The starting design is a nanobody that sits against the strands of Gar1, a component of the H/ACA RNA-protein complex, mainly through its CDR3 loop.

Target sequence: MRRVGTVVRTAQGLAVLRADESDESHDTDDPDDRYRDEIGTPVLDDSLEEVGRVVDVFGPVDRPFLAVTPDDDVHLPSLVGGTLYAR

Starting design: QVQLVESGGALVQPGGSLRLSCAASGFTSSYASMSWYRQAPGKEREWVAAINRGGGGTSYEDSVKGRFTISRDDARNTVYLQMNSLKPEDTAVYYCARWALEGGEPALYWGQGTQVTVSS

A model of the two together, with the target as the first chain:
């Protein structure tokens, strides 16, 4: 179980996460691609219930934003301020 | 000023192929990740595929892996979705989307969509 980021806002039906700045555990062949493996990944809330999946990574390479599409029954505004995780 | 324009949607028979295009204009950065979504009738919009800013990183929703290929031409600021072995469940309006930062804040931009119908 690893932290993906903290939900900082919503936009057009998606949760926008900011990645943690202290994480250097990403091991990719290309520094610009360090978060590419996150796209498509299911994410969980702090109760370990699946709430959606990562659909995009954008912004600064060192500390990007991630976009998460919520599962159908998830109340999107309630995610703001929370941390999301991946297996 | 900012625009994404999808094209290439059509009616096709099962097993057919289509290539969708998404032309982007008005953006200040040509390197952002691009993604395709789709919305079937009566359903929420769902993610289909994404391509990172360098073009080397691609990812796909499980049901389209091996059938769909996303690619980009950064010189023309265009993203493509090659769809092969189409199935009736692929019927949807397909949207491209791009995030950008405006004053340090995330902003999502959508196109108007292009209709793909897979039916005999």

Residues are numbered sequentially along each chain. In CDR3, Trp99, Leu101 and Pro106 cover a largely hydrophobic target patch around Val16, Phe58 and Phe65. The binder's Glu105 and Arg53 form salt bridges with target Arg9 and Asp32, respectively, while framework Trp47 meets target Val55 and framework Trp110 hydrogen-bonds to target Gln12.

Every structure and binding outcome here is computed, and none is measured. Each candidate edits the parent sequence, the best binder so far.

What is the predicted effect of Glu105 to Pro on binding?

Result: Decline. Proline cannot keep this CDR3 residue's salt bridge with target Arg9, and it also restricts the backbone. Either could matter, but the candidate cannot be placed reliably on the target.

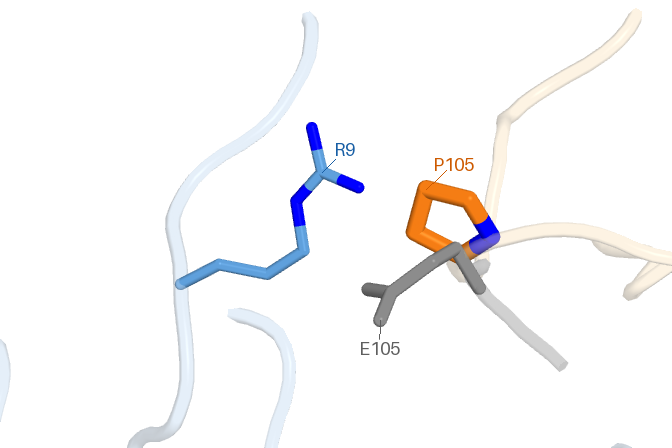
Glu105 to Pro is shown beside target Arg9, with the old side chain gray, the new one orange and the target blue. These views use one predicted model apiece and draw its polar contacts as dashes; the description keeps to bonds found in a majority of the models.

Do Ala32 to Leu and Ser59 to Gly raise, lower or preserve predicted binding?

Result: They raise it greatly, and both enter the parent sequence. Position 32 in CDR1 has no stable target contact before or after. In CDR2, Gly59 only grazes target Ile39, where serine rested, and CDR3 loses some packing. The contacts do not explain the gain.

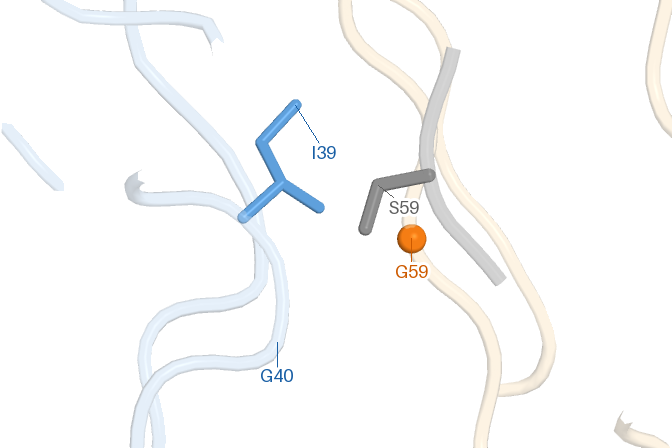
Ser59 to Gly is shown with target Ile39 and Gly40.

Is modelled binding diminished by Thr58 to Glu?

Result: Yes, diminished. This CDR2 residue brushes target Arg36 and Ile39 as threonine, and only Ile39 as glutamate. The cost may be indirect, since binder Trp47 loses its contact with target Ile39 and its hydrogen bond to the target's Val55 backbone.

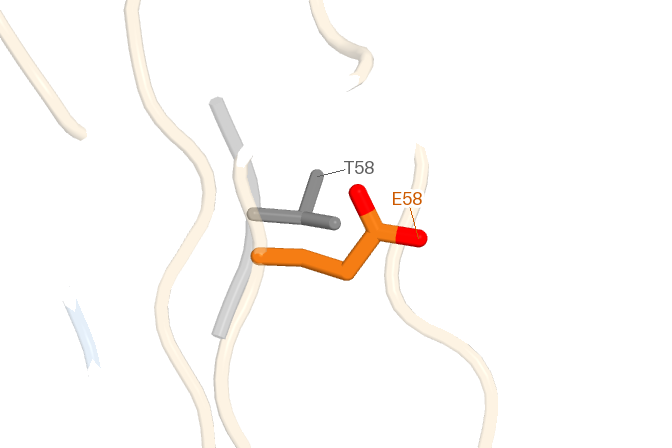
Thr58 to Glu is shown with no target residue near enough to draw.

Should I prioritize a candidate with Tyr31 to Phe and Ser35 to Tyr?

Result: No; predicted binding falls sharply. In the parent's CDR1, Tyr31 rests on target Val61 and Ser35 just reaches target Asp56. The edits remove a hydroxyl at one site and add a bulky ring at the other, but without a reliable placement the cause is unclear.

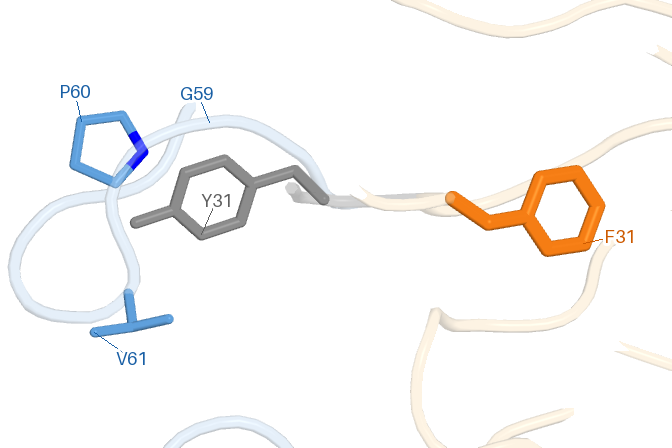
Tyr31 to Phe is overlaid on the parent's pose near target Gly59, Pro60 and Val61.

Does binding get worse or better with Trp99 to Met and Leu108 to Asp?

Result: Worse, by prediction. Met99 keeps target Asp56 and Phe58 but loses the tryptophan's reach to Ala11, Val16 and Ala67. Asp108 lies against target Ala11 and Gln12, without leucine's backbone hydrogen bond to Gln12. Either loss could contribute.

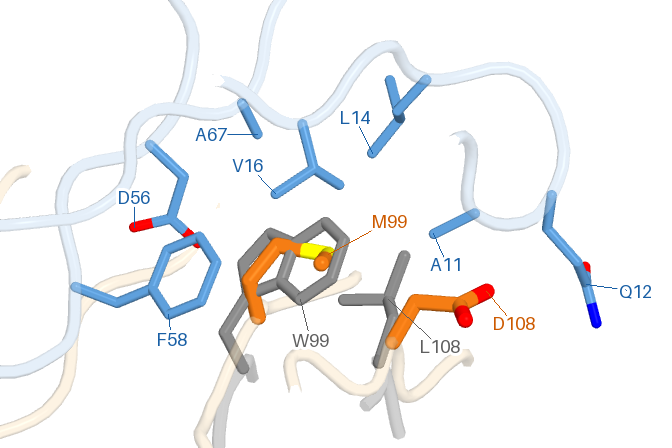
Trp99 to Met and Leu108 to Asp are shown with target Ala11, Gln12, Val16, Asp56 and Phe58.

Does Ala50 to Phe leave predicted binding unchanged?

Result: Yes, about unchanged, so the parent sequence keeps alanine. The new CDR2 ring retains target Ile39 and reaches Asp56, and CDR3 gains packing. Losses may offset this: binder Trp47 gives up its hydrogen bond to target Val55, and binder Asp62 its salt bridge with target Arg53.

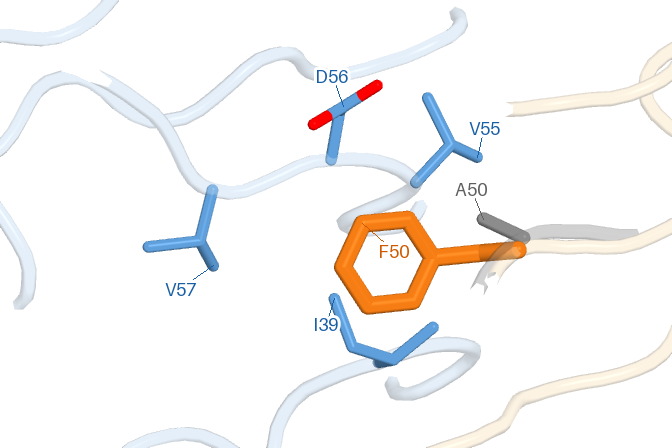
Ala50 to Phe is shown with target Ile39, Val55, Asp56 and Val57.

In brief, what is the computed effect of Ser35 to Asn with Gly56 to Asp?

Result: A large decline. Asn35 gains hydrogen bonds to target Asp56 and the Val55 backbone, but the binder's new Asp56 sits near target Asp37. Repulsion between these acids, along with Trp47 losing its hold on target Ile39 and Val55, may outweigh the new bonds.

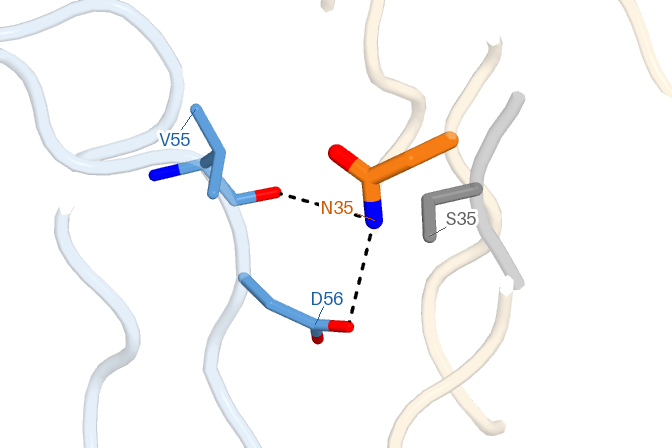
Ser35 to Asn is shown with target Val55 and Asp56.

Do Asn52 to Arg and Ala100 to Val raise, lower or preserve modelled binding?

Result: They raise it, and both are carried forward. Asn52 in CDR2 only skims the target. Arginine forms a salt bridge with target Asp32, hydrogen-bonds to the backbones of Asp32 and Tyr35, and lies along Tyr35 and Ile39. Position 100 makes no lasting contact either way, so Arg52 is the likelier contributor, though it is not tested alone.

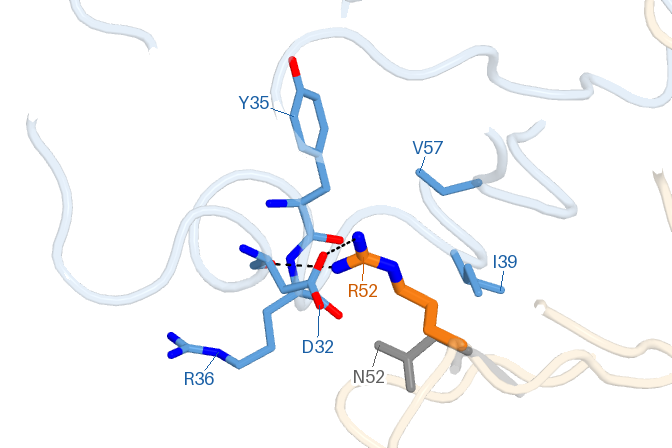
Asn52 to Arg is shown with target Asp32, Tyr35, Arg36 and Ile39.

Is predicted binding diminished by Arg52 to Val with Trp99 to Ala?

Result: Yes, severely. Val52 retains only target Ile39, losing the salt bridge and hydrogen bonds. Ala99 touches target Phe58 and bonds to Asp56 through its backbone, but leaves Ala11, Val16 and Ala67. Shrinking both side chains probably weakens two anchors at once.

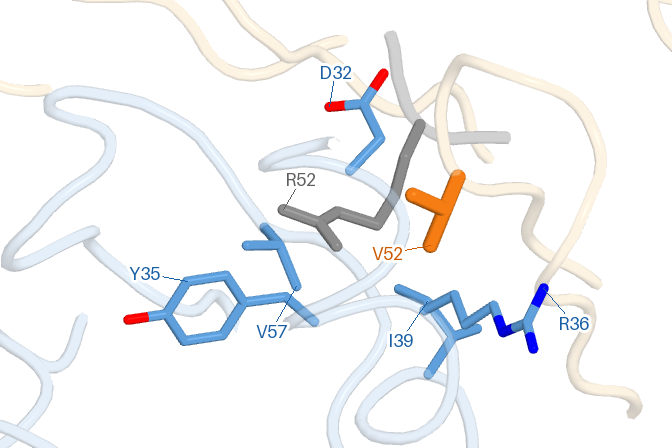
Arg52 to Val is shown with target Asp32, Tyr35, Arg36 and Ile39.

Should I prioritize Ser35 to Tyr on its own?

Result: No; expected binding drops steeply, and the candidate has no dependable placement. Serine lies just within reach of target Asp56, where a tyrosine ring may not fit. This edit could be enough to explain the earlier decline alongside Tyr31 to Phe.

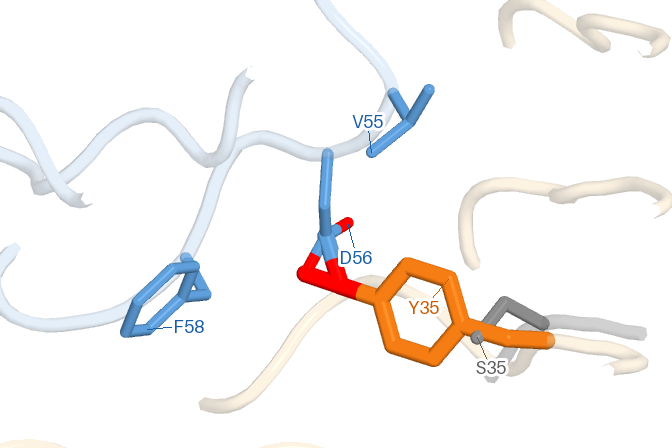
Ser35 to Tyr is shown with target Val55, Asp56 and Phe58.

Does binding get worse or better with Arg52 to Ser and Gly57 to Thr?

Result: Worse, as modelled. Both new residues contact target Arg36, and Thr57 hydrogen-bonds to its backbone and to target Asp37. That apparently cannot replace arginine's bonds to target Asp32 and Tyr35, or the packing of binder Trp47 and Ala50 against target Ile39, which also disappears.

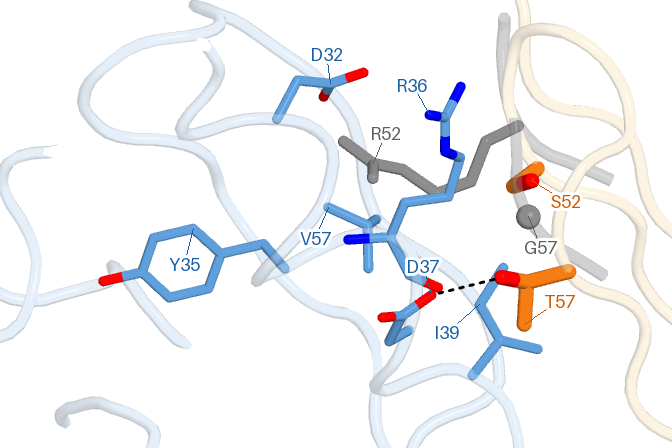
Arg52 to Ser and Gly57 to Thr are shown with target Asp32, Tyr35, Arg36 and Asp37.

Does Gly56 to Asn leave predicted binding unchanged?

Result: No, it goes up, and the edit joins the parent sequence. Glycine brushes target Arg36, and asparagine adds light contact with Asp32 and Asp33. Binder Arg52 now also rests against target Arg36, so the benefit may be partly indirect. Unlike the aspartate tried here, the amide brings no negative charge to this acidic stretch.

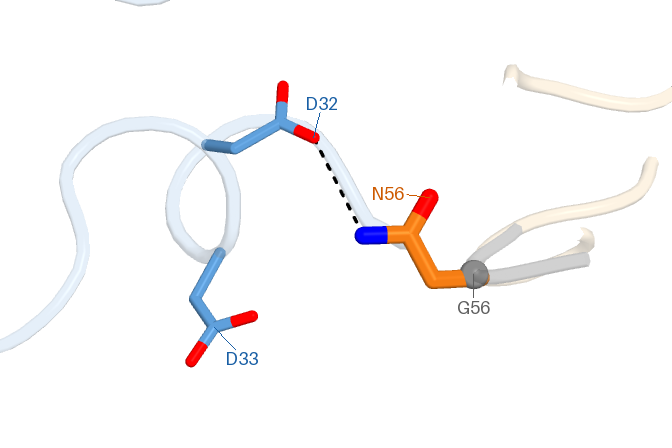
Gly56 to Asn is shown with target Asp32 and Asp33.

In brief, what is the predicted effect of Pro106 to Val with Leu108 to Asp?

Result: A large decline, with no trustworthy placement. In the parent, Pro106 nestles against target Val16, Phe58 and Phe65, and the backbones of Pro106 and Leu108 bond to target Arg9 and Gln12, respectively. Losing the rigid ring or adding a charge may unsettle this part of CDR3.

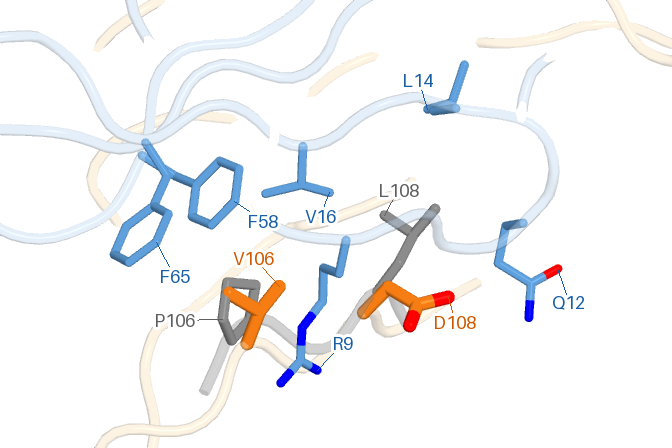
Pro106 to Val and Leu108 to Asp are shown with target Arg9, Gln12, Val16, Phe58 and Phe65.

Do Arg53 to Phe and Trp99 to Leu raise, lower or preserve computed binding?

Result: They lower it greatly, and the binder shifts. Its Arg53 pairs with target Asp32 and bonds to the Gly59 backbone, whereas phenylalanine finds no stable partner. Leu99 keeps only target Asp56 and Phe58. Lost charge pairing and reduced coverage may both count.

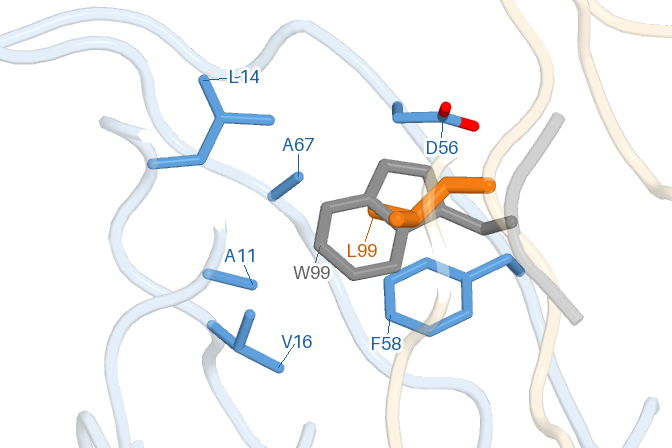
Trp99 to Leu is shown with target Ala11, Val16, Asp56, Phe58 and Ala67.

Is modelled binding diminished by Arg53 to Leu with Leu108 to Ala?

Result: Yes, greatly. Leucine cannot reproduce arginine's polar bonds to target Asp32 and Gly59, while alanine could in principle keep the backbone bond to target Gln12. That casts suspicion on the first edit, but the placement is too uncertain to confirm it.

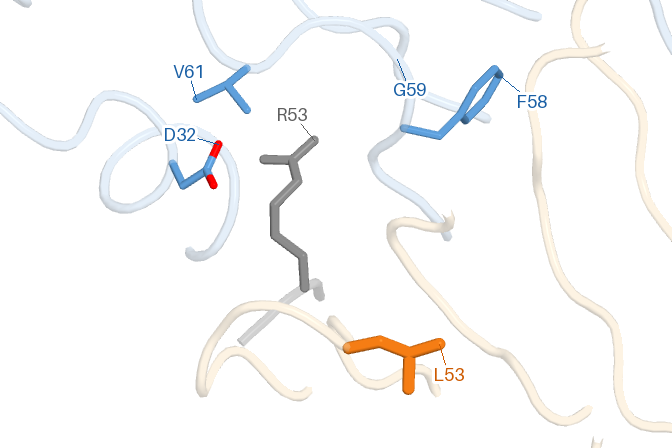
Arg53 to Leu is shown with target Asp32, Phe58, Gly59 and Val61.

Should I prioritize Arg52 to His with Trp99 to Asn?

Result: No; predicted binding falls. His52 contacts target Asp32, Arg36, Ile39 and Val57 but makes no salt bridge. Asn99 hydrogen-bonds to target Asp56 and keeps Phe58, yet loses Ala11, Val16 and Ala67. The new contacts seem insufficient compensation.

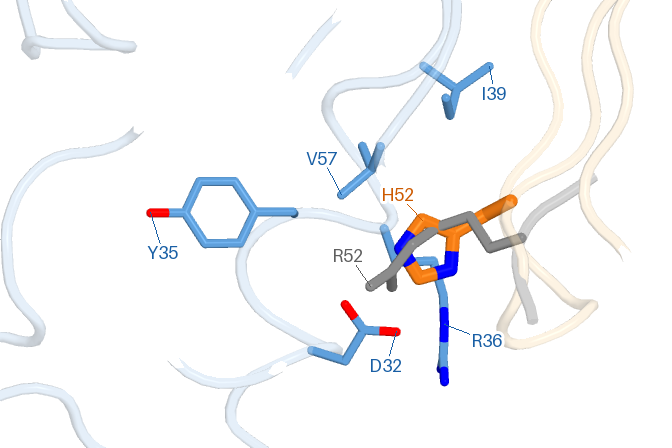
Arg52 to His is shown with target Asp32, Tyr35, Arg36, Ile39 and Val57.

Does binding get worse or better with Ser35 to Thr and Trp99 to Ser?

Result: Much worse, by prediction. Thr35 only grazes target Val55 and Asp56. Ser99 bonds to target Asp56 and touches Phe58, but cannot span the hydrophobic patch, which is plausibly the larger cost.

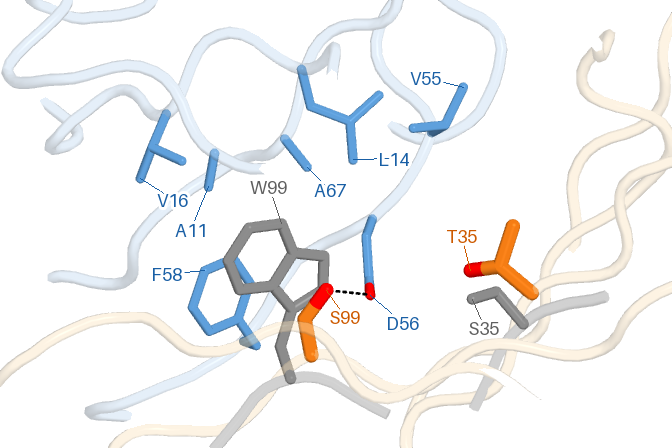
Ser35 to Thr and Trp99 to Ser are shown with target Val16, Val55, Asp56 and Phe58.

The best design overall carries Ala32 to Leu, Asn52 to Arg, Gly56 to Asn, Ser59 to Gly and Ala100 to Val. It is predicted to bind far better than the start, with a confidently modelled interface.

Final design: QVQLVESGGALVQPGGSLRLSCAASGFTSSYLSMSWYRQAPGKEREWVAAIRRGGNGTGYEDSVKGRFTISRDDARNTVYLQMNSLKPEDTAVYYCARWVLEGGEPALYWGQGTQVTVSS

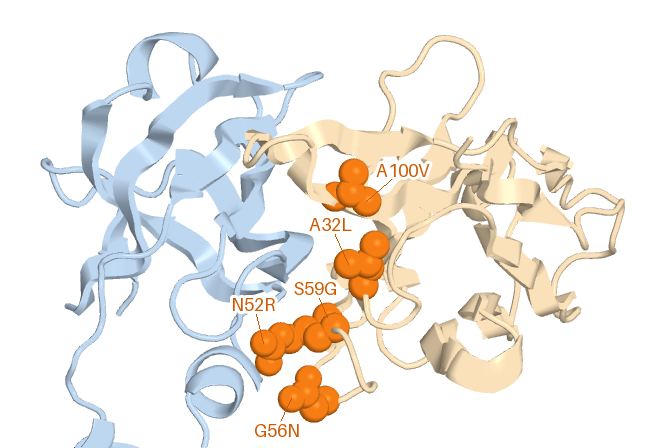
The final complex is shown with the target pale blue, the binder pale orange and side chains that differ from the start as orange spheres.

Against Gar1, the predictions favor broad hydrophobic cover from CDR3: a large aromatic Trp99, with Leu101 and Pro106, over the target's Val16, Phe58 and Phe65 patch. They also favor long, positive side chains at binder positions 52 and 53 beside target Asp32, and an acidic Glu105 facing target Arg9. Every replacement of binder Trp99, Arg52 or Arg53 fares worse, though always alongside another edit. Framework Trp47 and Trp110 complete the interface, at target Ile39 and Val55 and at target Gln12, respectively.

Around this core, the predictions favor a small residue at binder position 35, neutral asparagine at 56, and Leu32 together with Gly59. They argue against tyrosine at 35, proline at 105, glutamate at 58 and, less certainly, aspartate at 56 or 108. They also discourage trading the reach of tryptophan or arginine for a shorter side chain's new hydrogen bonds.